# Reading the interface between a nanobody and an archaeal thioredoxin domain

The target is an archaeal thioredoxin domain-containing protein: MYDGTDQGYPKILFFSSTHCGPCAPIAEVLKRINFSMFGKKLRIEKISIDIDENRELTQKYQITSVPTLIIADKRLSVNITEEEIIDAVLYAFISSVKI

The starting binder is a nanobody (VHH): EVQLVESGGGLVQPGGSLRLSCAASGFTSSYSLDYWVRQAPGKGLEWVATITSSTGSTYYVDSVKGRFTISRDNAKKSLYLQMNSLRAEDTAVYYCARLSLEPSSSGLYYELVIYRGQGTLVTVSS

Predicted starting complex, target first:
């Protein structure tokens, strides 16, 4: 027996910058999987470290490189893969709903 | 159709070991994660350990770290929980579960679906 649910999708913080070559592929992966796999239910918040308004948040998460993804309690940086992103989303989902 | 069937529970003395097995059928190629939860007598469900399908990353609740190991054999479509150095507080019904990302019946979107077995009892007692 299985139980369907569509609640508990995580918020994803995507730290980027204007001059970040590897950020573009990550943005495309996030857009594609959100659309094709997660029904546009992922709440992706792009945070540019170049913007003064984001300085406090950038410091709070101690961001030292871009791209960096924060998915619930998981930090992904350095050679981020699509599989890691998907795994982190699924793990965040079970941590936010009753098991 | 999807099924999860646990086995391997039983009575064991403190300090002993058990290996729980969970036979899965009906999916191994979708994005998912497999996990174990347990329910001690008179208590709610407690998450124990998780293994992800794509990267094979493992995670554990603090109370079992270093004592329990979750693993998967994709060829046998089986999930395992090796439990060592068992303590009285590990007494519980253990359930295997899978969170799976599956196409909806309409095919227009995907849904996260939780599957859970019927459980296997582990009793740790002198």

The site is largely helical. Target L90, Y91, F93 and I94 form a hydrophobic patch, joined by M37 and F38, the acidic E83, E84 and D87, and both ends of the target chain. The nanobody meets it mainly through its three binding loops, CDR1 to CDR3.

Numbering is sequential along each chain, with no antibody scheme, and residues are the binder's unless marked as the target's. Each candidate is compared with the reference, the best design so far. All structures and outcomes are computed predictions, and real binding may differ.

## 1. L112I

What happens when a CDR3 leucine becomes its isomer, isoleucine?

Prediction: L112I ranks about the same. L112 rests against target Y9 and F93, while isoleucine keeps only F93, and neighbouring V113 loses target Y2. Those contacts seem dispensable here. The start remains the reference.

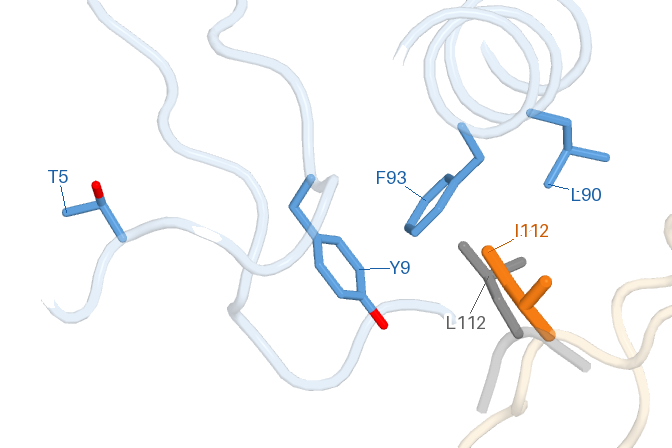
L112I beside target Y9, L90 and F93, with the old side chain gray, the new one orange and target residues blue. Each close-up shows one of several predicted models, with close polar atoms joined by dashes; the text follows the consensus of the predictions, so the two can differ.

## 2. L99G

How does the design respond to removing the side chain of L99 in CDR3?

Prediction: L99G ranks worse and is dropped. Leucine lies across target L90, F93 and I94, whereas the glycine candidate cannot be placed reliably. Lost hydrophobic burial and a more flexible loop are both plausible causes.

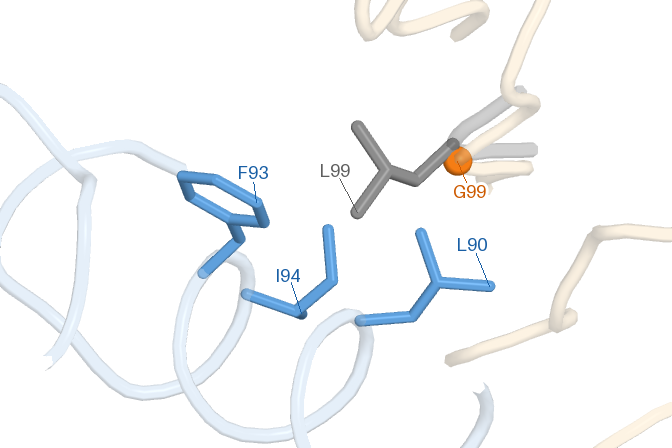
L99G near target L90, F93 and I94.

## 3. Y31P+Y59F+I114L

Suppose each CDR receives one swap. Which way does the ranking move?

Prediction: Y31P+Y59F+I114L comes out level, so the reference stays. Y31 contacts target M37 and I86, while proline only grazes I86 and L90. F59 keeps tyrosine's partners, target K74 and Y91, without the hydroxyl. Position 114 trades a backbone hydrogen bond with target D3 for contact with target I99. Gains and losses may cancel.

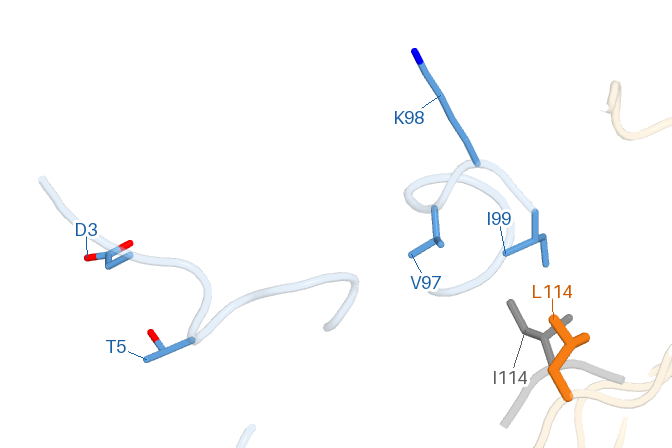
I114L with target D3, V97 and I99.

## 4. Y31S+L99G+L112I

What if the swaps from candidates 1 and 2 join a serine in CDR1?

Prediction: Y31S+L99G+L112I comes out behind and is set aside. S31 and G99 merely brush the surface that tyrosine and leucine cover. I112 adds target F38 and L90 to Y9 and F93, but apparently cannot make up for the missing bulk.

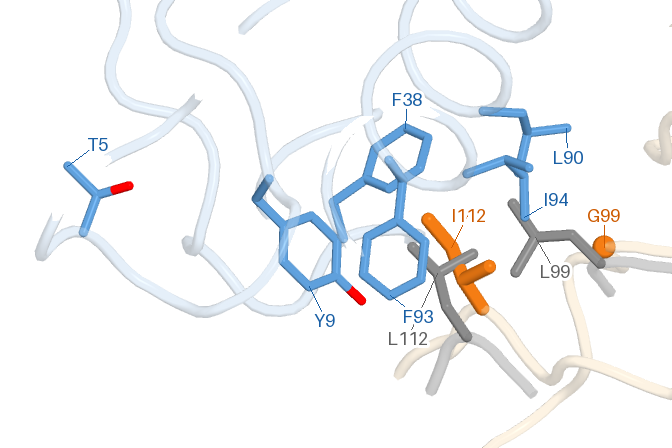
L112I and L99G among target Y9, F38, L90, F93 and I94.

## 5. L99N

How does a polar side chain of roughly leucine's size fare at 99?

Prediction: The ranking hardly moves with L99N, and leucine stays. Asparagine gives up target I94, keeps L90 and F93, and hydrogen bonds to the backbone of target L90. Elsewhere, T52 and T55 each lose a hydrogen bond to target D87. The contrast with glycine suggests that filling this space matters more than being strictly hydrophobic.

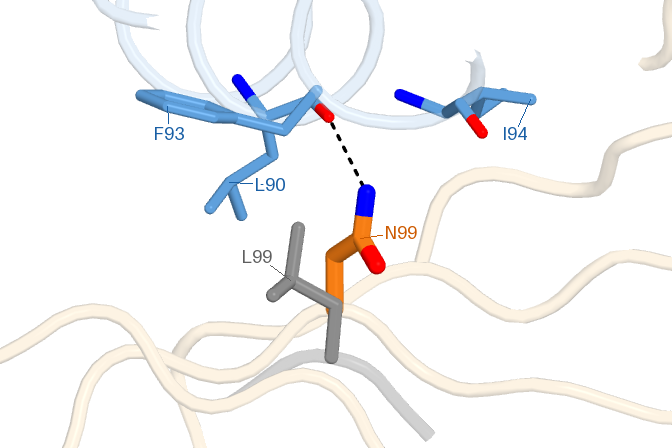
L99N alongside target L90, F93 and I94.

## 6. L33F+Y59T+L101Y

What follows when two leucines become aromatic and a tyrosine shrinks?

Prediction: L33F+Y59T+L101Y is expected to be a far weaker binder and is dropped. In the reference, L33 of CDR1 meets target L90, Y91 and I94, Y59 meets target K74 and Y91, and L101 of CDR3 meets target M37 and F38. The candidate has no dependable placement. Crowding or lost packing may be responsible, but no single swap can be blamed.

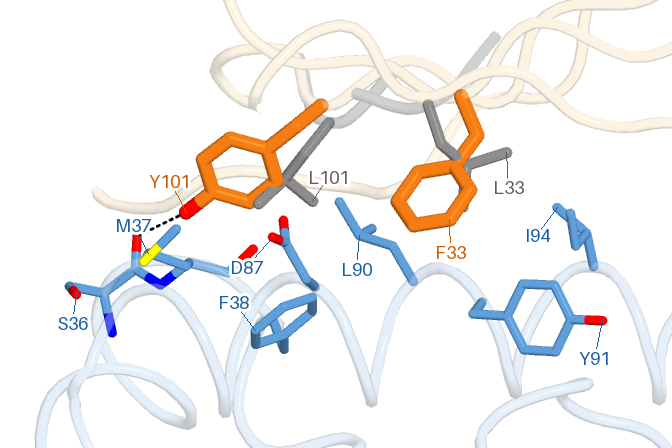
L33F and L101Y with target M37, F38, L90, Y91 and I94.

## 7. V113Y

Does a large ring at 113 in CDR3 change anything?

Prediction: V113Y roughly ties with the reference, which stays. Valine touches target Y2, while tyrosine finds no consistent partner, and S54 gains a hydrogen bond to target D87. This side chain probably contributes little.

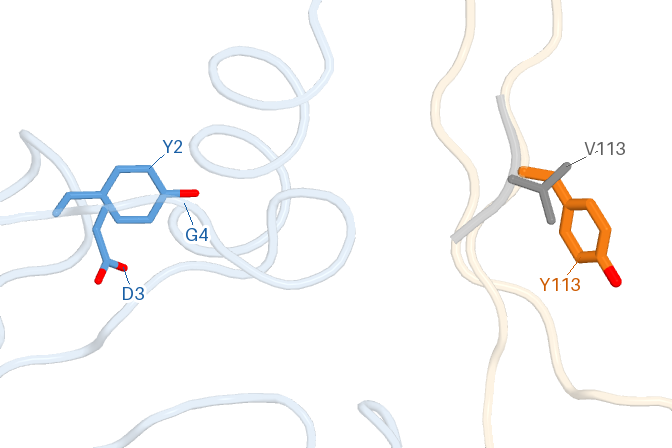
V113Y near target Y2, D3 and G4.

## 8. S32Q+T52L+L112W

What comes of enlarging one side chain in every CDR?

Prediction: S32Q+T52L+L112W ranks worse and is not kept. In the reference, S32 skims target L90, T52 hydrogen bonds to target D87, and L112 meets target Y9 and F93. Leucine lacks threonine's hydroxyl and tryptophan needs more room, but the new arrangement is too uncertain to identify a cause.

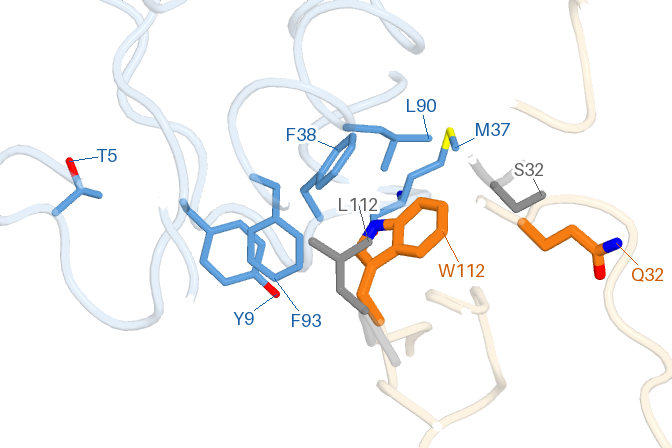
L112W and S32Q with target Y9, F38, L90 and F93.

## 9. S54D+I114H+Y115I

How about an acid in CDR2 together with two swaps at the end of CDR3?

Prediction: S54D+I114H+Y115I comes out behind, leaving the reference in place. S54 lies against target E83, where aspartate might be repelled. I114's backbone bond to target D3 and Y115's contact with target Y2 are also at stake. With no reliable geometry for the candidate, these remain possibilities.

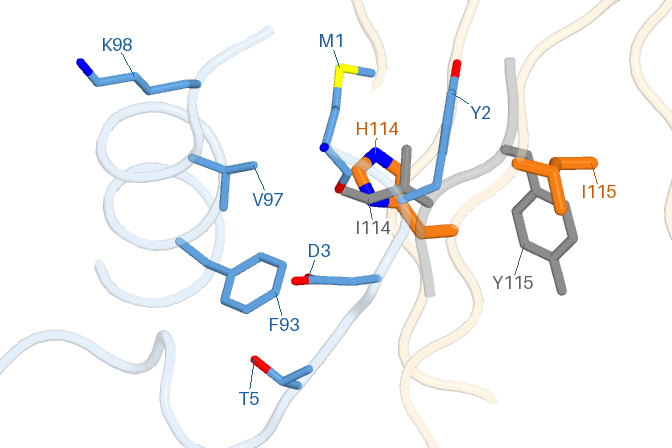
I114H and Y115I near target M1, Y2 and D3.

## 10. L112P

What does proline, with its constrained backbone, do at 112?

Prediction: L112P ranks far better and becomes the reference. Proline retains leucine's partners, target Y9 and F93, and adds target Y2. The surrounding loop adjusts: Y110 gains a backbone hydrogen bond with target M37, Y109 reaches target G39, and L101 exchanges target M37 for L90. Since isoleucine here makes little difference, proline probably helps by shaping CDR3.

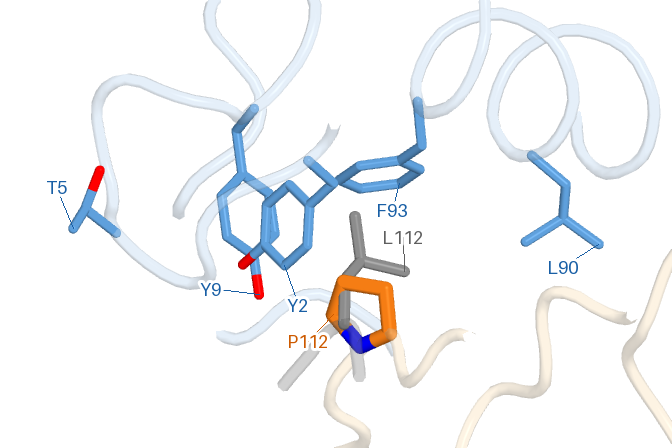
L112P among target Y2, Y9 and F93.

## 11. I114F

With P112 in place, how does phenylalanine do at 114?

Prediction: I114F is about even with the reference and is not adopted. Isoleucine now only grazes target Y2 and I94. Phenylalanine settles against target D3, G4 and I94, but L99 loses target I94, so the ring may simply redistribute the packing.

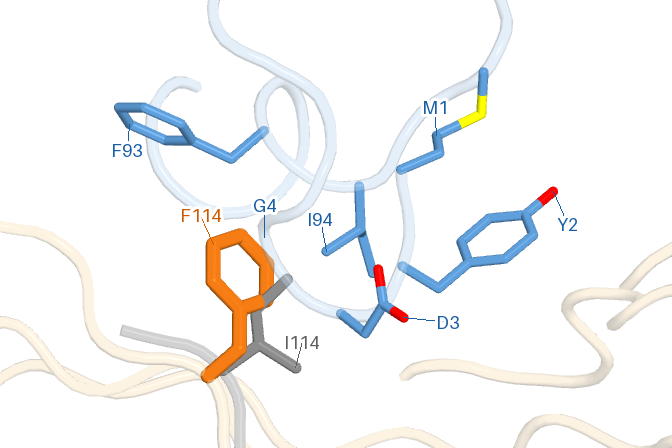
I114F with target Y2, D3, G4 and I94.

## 12. I114D

And a short, charged side chain at the same position?

Prediction: I114D is expected to be a stronger binder and is carried forward. In place of isoleucine's glancing contacts, aspartate sits against target M1 and Y2 and hydrogen bonds to the latter's backbone. L99 gains target Y2, and framework R116 gains target M1. A carboxylate is a good hydrogen bond acceptor, which may suit the backbone at the target's N-terminus.

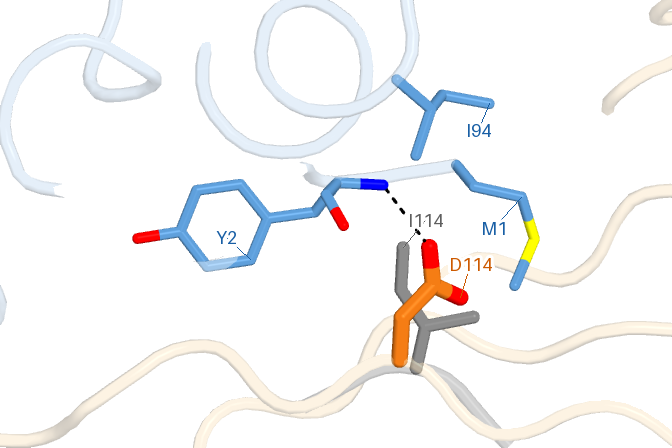
I114D beside target M1, Y2 and I94.

## 13. Y110F

Does the hydroxyl of Y110 in CDR3 matter?

Prediction: Y110F leaves the ranking essentially unchanged, and tyrosine stays. Both residues lean on target M37 and form a backbone hydrogen bond with it, and neither interaction requires the hydroxyl.

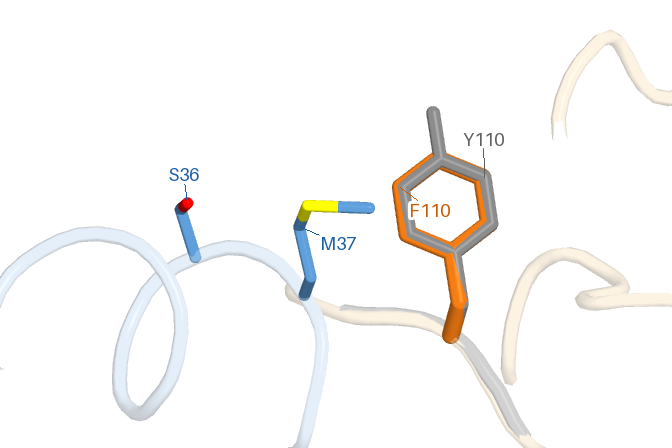
Y110F next to target S36 and M37.

## 14. S53G+S54L+Y109M

What happens when two CDR2 serines and a CDR3 tyrosine change together?

Prediction: S53G+S54L+Y109M comes out ahead, and all three swaps enter the reference. L54 keeps serine's contact with target E83 and backbone hydrogen bond to target D87, while adding packing against target I86 and D87. Position 53 still only brushes target D87. M109 lets go of tyrosine's partners, target M37 and G39, and Y110 loses its backbone bond, though L101 regains target M37. Leucine's extra packing is a plausible explanation, but its effect is not isolated.

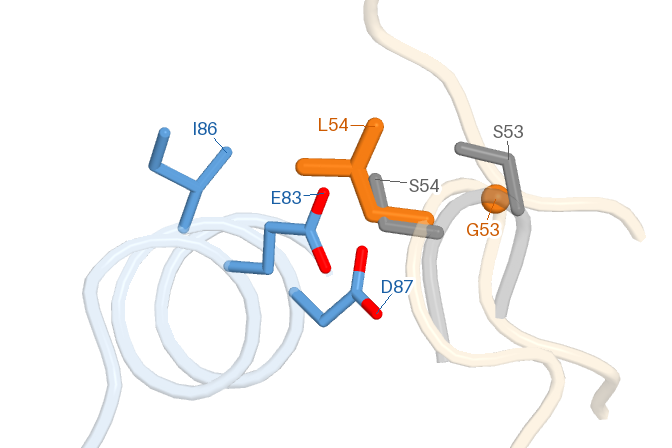
S54L and S53G with target E83, I86 and D87.

## 15. L99Y

How does position 99 respond to an aromatic ring?

Prediction: L99Y ranks far worse, so leucine is retained. Tyrosine still meets target L90, F93 and I94 but loses target Y2. P112 also parts from target Y2 and Y9, and Y35 from target M1. The larger ring may push the target's N-terminal segment away.

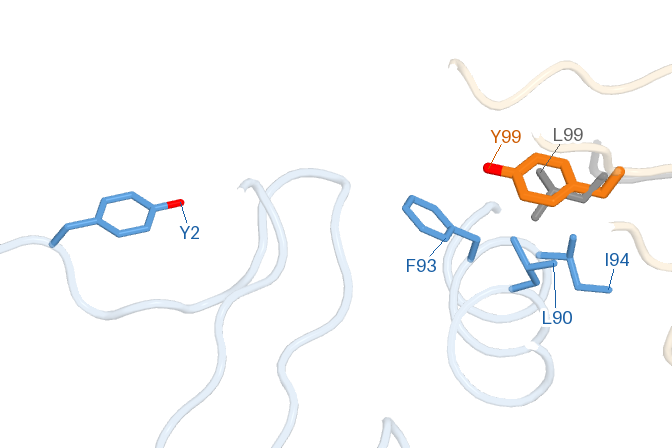
L99Y among target Y2, L90, F93 and I94.

## 16. Y35V

What if Y35 in CDR1 becomes a compact valine?

Prediction: Y35V is expected to be a weaker binder and is dropped. Tyrosine spans target M1 and I94, whereas valine reaches only M1. L99 also loses target Y2 and I94, and R116 loses target M1, suggesting that the ring supports the packing around it.

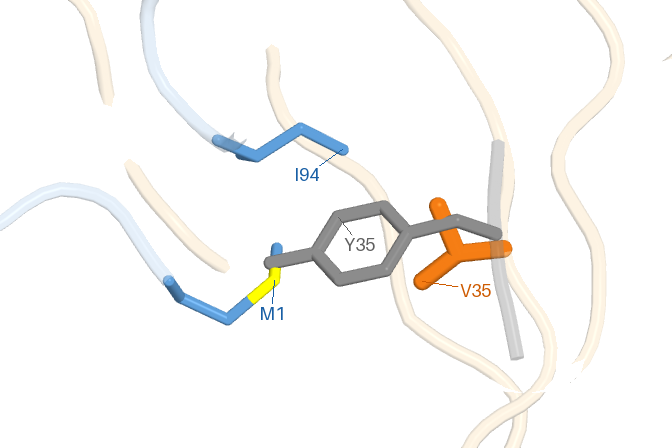
Y35V with target M1 and I94.

## What this target wants

The best design is candidate 14, which carries S53G+S54L+Y109M+L112P+I114D and ranks far better than the start in the prediction: EVQLVESGGGLVQPGGSLRLSCAASGFTSSYSLDYWVRQAPGKGLEWVATITGLTGSTYYVDSVKGRFTISRDNAKKSLYLQMNSLRAEDTAVYYCARLSLEPSSSGLMYEPVDYRGQGTLVTVSS

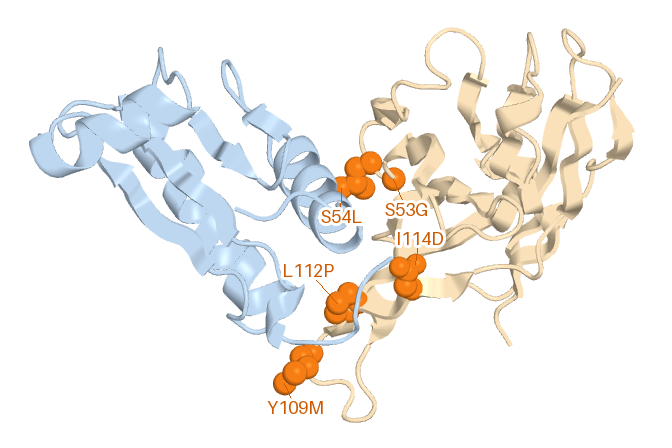
The whole final complex, with the target pale blue, the binder pale orange and side chains that differ from the start as orange spheres.

The predictions favor a hydrophobic centre, with L33, L99 and L101 covering the patch around target L90, and the long Y35 side chain linking target I94 to M1. Position 99 appears to need medium size, with leucine and asparagine ranking alike.

Near the target's N-terminus, they favor proline at 112, against target Y2, Y9 and F93, and aspartate at 114, bonding to the target backbone. In CDR2, T52 and T55 supply hydrogen bonds to target D87, while L54 is favored as part of S53G+S54L+Y109M. The side chain at 113 and the hydroxyl at 110 seem to matter little.

The predictions argue against glycine or tyrosine at 99 and valine at 35. They also disfavor the combinations that put larger rings at 33 and 101, leucine at 52 with tryptophan at 112, or an acid at 54, although no individual swap in those groups is shown to be the cause.